# Editing a nanobody against ribosomal silencing factor RsfS

The target is ribosomal silencing factor RsfS from a Nitrospinota bacterium: MKKDFTPDQKKQIYACYHALMDKKAEEVLVLDLRGISSVADFFVICHGGSQRQVQAISDNVEQAFRSGGVKDYRVEGRETGTWVLMDFHDIVVHVFYHTARAFYALENLWSDARTLEGREIQAWG

The starting binder is a nanobody, numbered sequentially along its chain: QVQLQESGGGLVQAGGSLRLSCAASGSNIIFDSMGWYRQAPGKQRELVAVIIYSLILYADSVKGRFTISRDNAKNTVYLQMDSLRPEDTAVYYCNAIEAVDDIYEYWGQGTQVTVSS

Backbone model:
Amino acid sequence: MKKDFTPDQKKQIYACYHALMDKKAEEVLVLDLRGISSVADFFVICHGGSQRQVQAISDNVEQAFRSGGVKDYRVEGRETGTWVLMDFHDIVVHVFYHTARAFYALENLWSDARTLEGREIQAWG
Amino acid sequence: QVQLQESGGGLVQAGGSLRLSCAASGSNIIFDSMGWYRQAPGKQRELVAVIIYSLILYADSVKGRFTISRDNAKNTVYLQMDSLRPEDTAVYYCNAIEAVDDIYEYWGQGTQVTVSS
């Protein structure tokens, strides 16, 4: 699968990244899973320092995707703010409370995947 | 007190199949995730497959050969292992995570899977 990004991918990834940074999400990882997993094209993994912050990050990300026209998405775990999963079809976002992230180590499943750099993503806006 | 009980391990020839089960007892909790890890002698424990809410993930080494599923009514997770290879030989551990208010991680005692050539 090619490493090039479509304009729609750039727009969605940029909007997602901006929403995360706006709410001070920590250790943001954007993984390119194209050709690696059939579950999604991209995984976004980050954490917050409190469950309330996790909820705030998640709300902002959800609003960004809604404003971008994404419909029929799924959000799980929001009520607790310990682990919020947001399935926007091509992009799946995981927002963890920081202690939960250490337990799961989900990023280790994708050691082969390319990580997109924040400065690369920001150049798309 | 939540306890995870694995079953279904054993000795099988290469190319064969096994079905592992892991039942949770001591609570009616529906876990945020359930999954399988394995550890071969002298190696680190590695993720095999996990169900996280509605998302299913597999390690590359088992993709297409193993299938994870769960039955929430029985509070049980399954691992169907097909086309087994000698390198799949390991102790298989069930894992469950409850992520309400804080993180609670539970592990089973492990079940041995041995694949002979």

All structures and effects on binding here are computed, so they are plausible estimates rather than measurements.

1. L57I+I103L: a better binder, by prediction. In binder CDR2, Ile57 keeps the old contact with target Trp110 but gives up Phe43 and Leu109. In CDR3, Leu103 stays on target Ala100 and Phe103 and trades Thr82 for Tyr104, perhaps a better partner for a hydrophobic side chain. The backbone of binder Val100 gains a hydrogen bond to target Thr82, while binder Ser54 loses one to target Glu76. Neither edit can be credited alone, and both enter the parent, the best design so far.

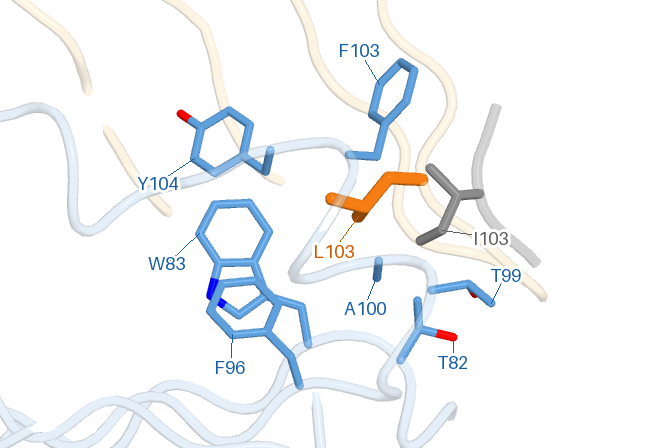
I103L near target Ala100, Phe103 and Tyr104, with the old side chain gray, the new one orange and target residues blue. In every panel, a dashed line is a polar contact in that particular model; the text counts only contacts that most of the models share.

2. What I97Y produces is tighter predicted binding. Binder Ile97 in CDR3 lies against target Tyr104, whereas the tyrosine meets Trp83, whose broad ring may offer better packing. Binder Ser54 also regains its bond to target Glu76, and binder Ile57 reaches target Leu109. The edit is kept.

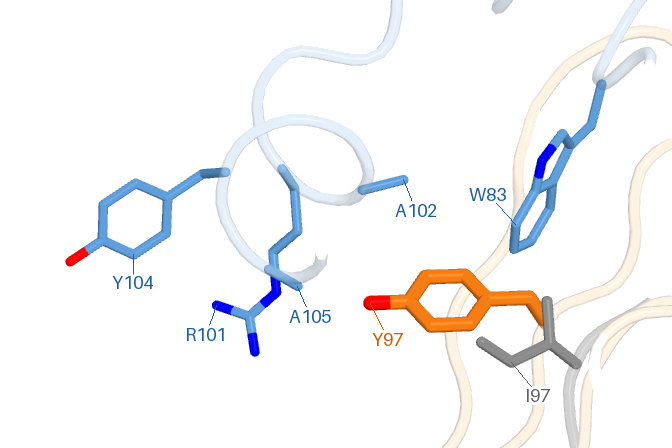
I97Y with target Trp83 and Tyr104.

3. It would seem that A99M+L103N leaves predicted affinity far lower. In this model of the parent, binder Ala99 touches target Thr82, and binder Leu103 rests on target Trp83 and Thr99. The variant cannot be placed reliably. Methionine may crowd a small space, or asparagine may be too polar to replace leucine. The parent stands.

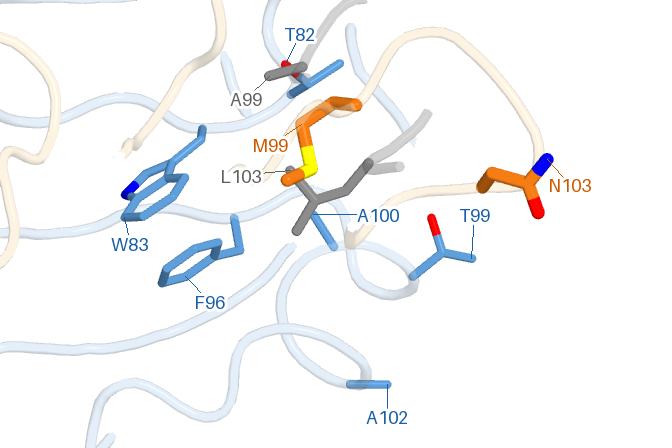
A99M+L103N beside target Thr82, Trp83 and Thr99.

4. Against the target, the I52L+Y97L variant is predicted to perform better than the parent. Both positions stay on target Trp83, while binder residue 52 in CDR2 exchanges target Leu85 for Leu106. Binder Ala99 gains contact with target Trp83 as binder Leu103 loses it, and binder Ile57 leaves target Leu109. The leucines may fit this hydrophobic surface more closely, though their contributions cannot be separated. Both carry forward.

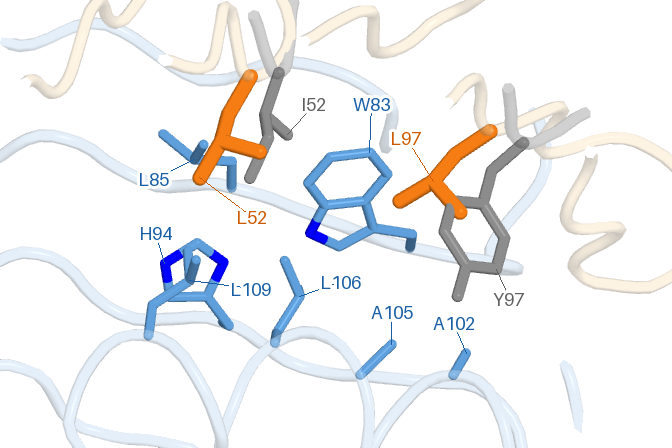
I52L+Y97L among target Trp83, Leu85 and Leu106.

5. For binding, L52I+I57L is predicted to be very harmful. In the parent, binder Leu52 contacts target Trp83 and Leu106, and binder Ile57 contacts target Val39, Phe43 and Trp110. Restoring the starting residues leaves no dependable bound arrangement. Since these isomers share size and hydrophobicity, branching probably matters in the present surroundings. Neither edit is kept.

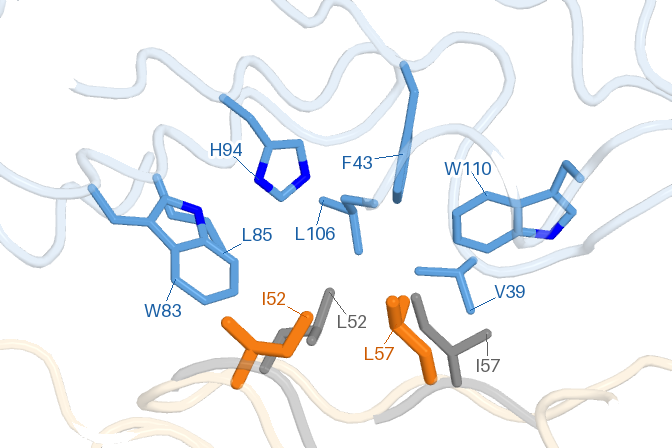
L52I+I57L with target Val39, Phe43, Trp83, Leu106 and Trp110.

6. D32I+Y53F is expected to leave the nanobody much less able to bind. Binder Asp32 in CDR1 touches target Trp83. Binder Tyr53 in CDR2 lies against target Glu76, Gly77, Trp83 and Leu85, and hydrogen-bonds to the Trp83 backbone. Phenylalanine lacks the hydroxyl that presumably makes this bond, but the variant's placement is uncertain and D32I may share the blame. The parent is unchanged.

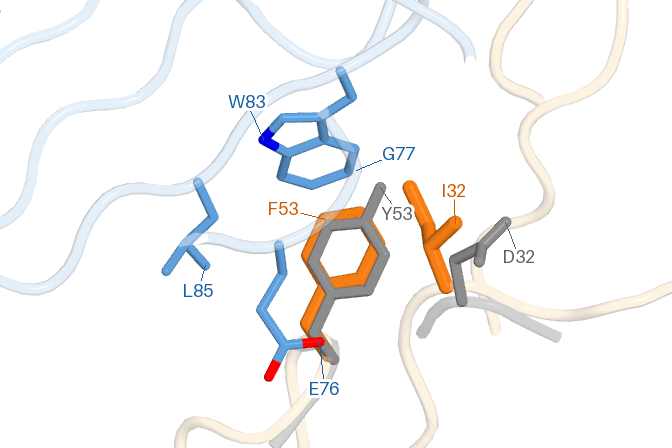
D32I+Y53F near target Glu76, Gly77, Trp83 and Leu85.

7. L52I+S54K: a far worse binder in the model. Binder residue 52 keeps target Trp83 but shifts from Leu106 back to Leu85. Binder Ser54 hydrogen-bonds to target Arg74 and Glu76, whereas lysine loses those bonds and brings its positive charge beside Arg74, a likely repulsion. Binder Tyr53 also loses packing against target Gly77 and Trp83, and binder Lys63 loses its hydrogen bond to target Ser38. The pair is dropped.

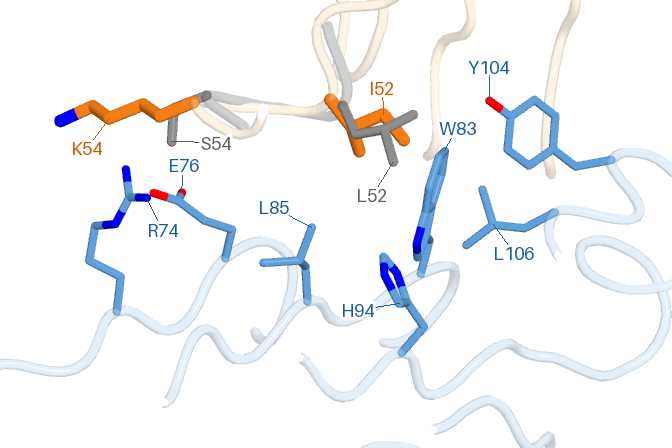
L52I+S54K with target Arg74, Glu76, Trp83 and Leu85.

8. What L52S produces is much weaker predicted binding, with no trustworthy placement. This lone edit isolates binder position 52. Small, polar serine probably cannot cover target Trp83 and Leu106 as leucine does, which suggests that hydrophobic bulk is needed here. The parent keeps Leu52.

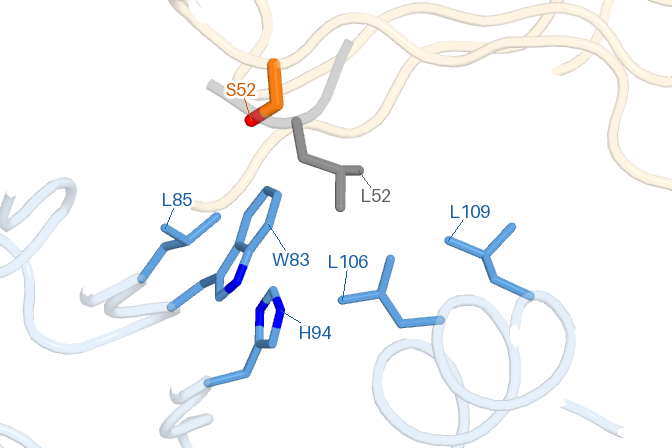
L52S laid onto the parent's pose, near target Trp83, Leu85 and Leu106.

9. It would seem that A99L+D102Q leaves modelled affinity far lower. In CDR3, binder Ala99 sits against target Thr82 and Trp83, while binder Asp102 only grazes target Thr82 and Thr99. The variant has no reliable contacts to inspect. As in step 3, a larger residue 99 may not fit, although neither step isolates it. Both edits are discarded.

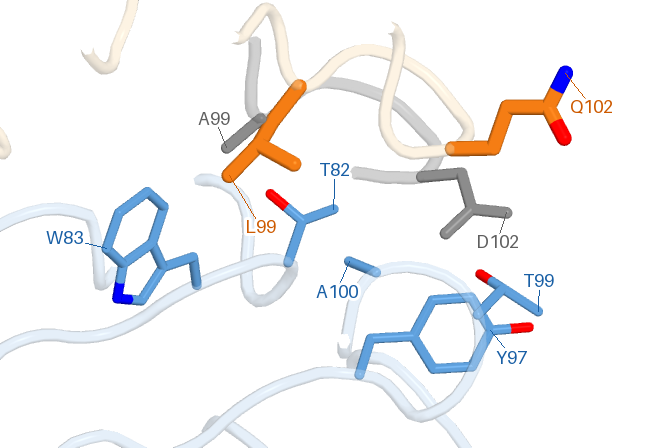
A99L+D102Q beside target Thr82, Trp83 and Thr99.

10. Against the target, the D102Y variant is predicted to perform about on par with the parent. Tyrosine, like aspartate, merely brushes target Thr82 and Thr99, which may explain why changing both size and charge matters so little. The parent retains Asp102.

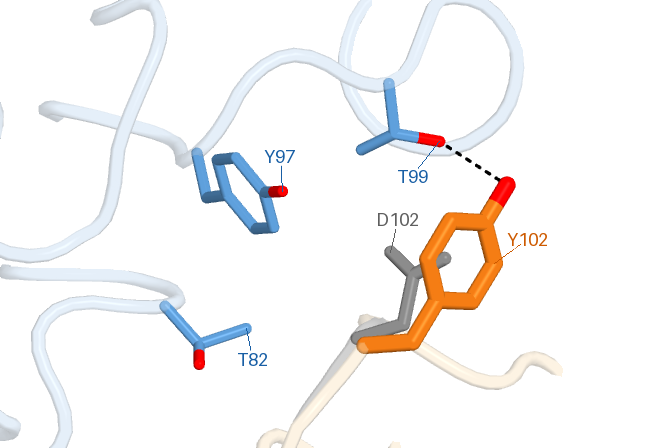
D102Y with target Thr82, Tyr97 and Thr99.

11. For binding, Y53H+A99S is computed to be very harmful, and the model settles on no clear complex. Histidine is shorter than binder Tyr53 and may miss the backbone of target Trp83. Serine adds a polar group where binder Ala99 meets target Thr82 and Trp83. Either could be responsible, and neither is kept.

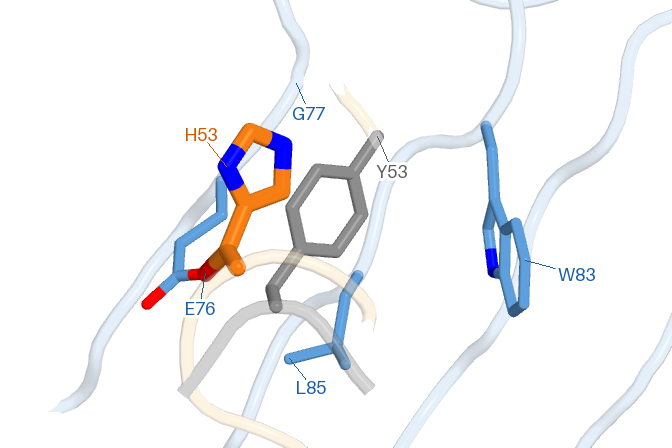
Y53H near target Glu76, Gly77, Trp83 and Leu85.

12. Y53H+L103F is expected to leave the nanobody much less able to bind, again without a credible placement. Binder Leu103, whose neighbours vary between models, here contacts target Phe96 and Ala102, where phenylalanine could be too bulky. The recurrence of Y53H points toward the loss of tyrosine's packing and backbone bond, without proving it. The parent stays.

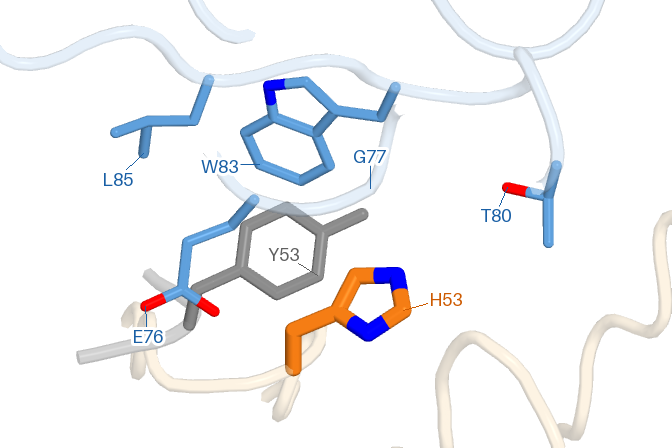
Y53H with target Glu76, Thr80, Trp83 and Leu85.

13. Y53S+S54R: a far worse predicted binder. Serine removes the ring that binder Tyr53 lays against target Trp83 and its neighbours. Arginine replaces binder Ser54, a small hydrogen-bonding partner for target Arg74 and Glu76, and might repel Arg74 as lysine seems to. With the variant's position unresolved, both explanations are inferences. The edits are dropped.

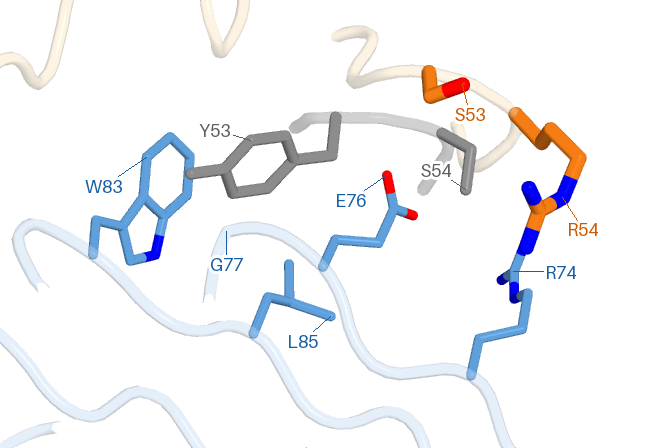
Y53S+S54R laid onto the parent's pose, near target Arg74, Glu76 and Trp83.

14. What E98K+V100N produces is tighter predicted binding. In CDR3, binder residue 98 makes no consistent target contact before or after, and residue 100 keeps its backbone hydrogen bond to target Thr82. Binder Glu105 newly rests against target Phe103. The edited residues' own contacts do not explain the gain, which may arise indirectly through loop shape or charge. Both edits join the parent.

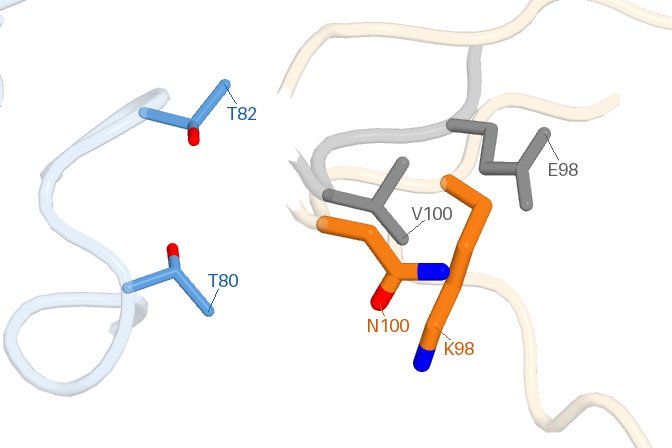
E98K+V100N with target Thr80 and Thr82.

15. It would seem that L97F+N100G leaves predicted affinity far lower. Binder Leu97 now lies on target Tyr104, whereas phenylalanine meets Trp83. Binder Gly100 loses the backbone bond to target Thr82. Hydrogen bonds from binder Asp101 and Asp102 to target Gln51 and Thr99, respectively, also disappear, as does binder Tyr53's contact with target Gly77. New packing of binder Asp32 on target Trp83 and binder Tyr37 on target Leu109 does not compensate. Because a ring at 97 helps in step 2, glycine loosening the loop is a plausible cause. The parent stands.

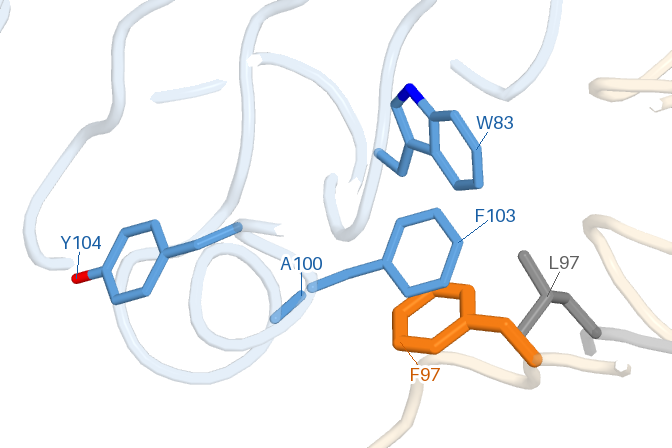
L97F among target Trp83, Phe103 and Tyr104.

16. For binding, L55R+D101F is predicted to be very harmful. Binder Leu55 in CDR2 covers target Val39, Phe43 and Leu85. Arginine still touches Val39, bonds to its backbone and forms a salt bridge with target Asp87, but abandons Phe43 and Leu85. Binder residue 101 in CDR3 keeps its backbone bond to target Gln51. The new polar contacts may not repay the lost hydrophobic packing, though D101F could also contribute. Neither edit is kept.

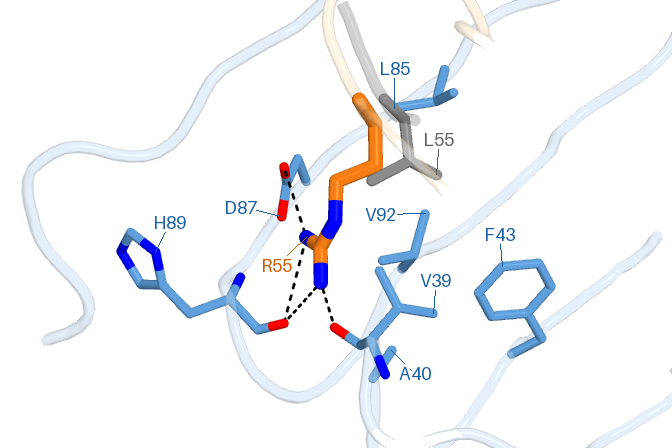
L55R with target Val39, Phe43, Leu85 and Asp87.

The best design overall comes from step 14 and is predicted to bind far better than the start. It carries I52L+L57I+I97L+E98K+V100N+I103L: QVQLQESGGGLVQAGGSLRLSCAASGSNIIFDSMGWYRQAPGKQRELVAVILYSLIIYADSVKGRFTISRDNAKNTVYLQMDSLRPEDTAVYYCNALKANDDLYEYWGQGTQVTVSS

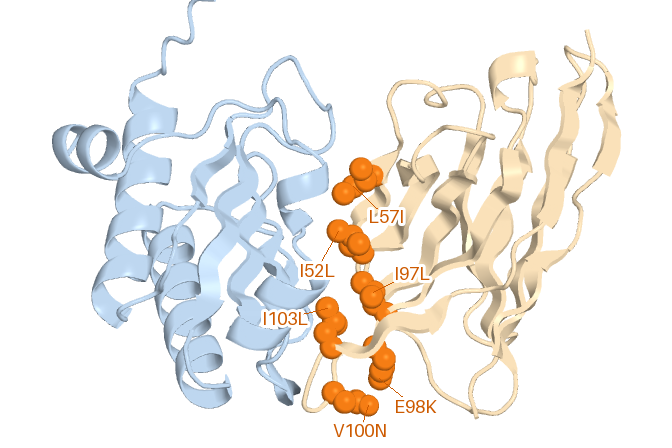
The final complex, with the target pale blue, the binder pale orange and side chains that differ from the start as orange spheres.

The predictions favor a binder that covers target Trp83 and the hydrophobic surface around it. In CDR2, that means leucine at 52 and tyrosine at 53, whose ring packing comes with a bond to the target backbone. Binder Leu55 and Ile57 extend the coverage across target Val39, Phe43, Leu85 and Trp110, while binder Ser33 and Leu47, never varied, touch target Trp83 and Leu109. Small, polar serine appears preferable at binder position 54, although its hydrogen bonds are absent from the final model.

In CDR3, the predictions favor leucines at 97 and 103 near target Tyr104, a small alanine at 99, and a backbone at 100 and 101 that can bond to target Thr82 and Gln51. Binder position 102 accepts aspartate or tyrosine.

The clearest thing to avoid in the binder is serine at 52. Paired edits also argue, less directly, against replacing Tyr53, positive charge at 54 or 55, bulk at 99, glycine at 100, and asparagine or phenylalanine at 103.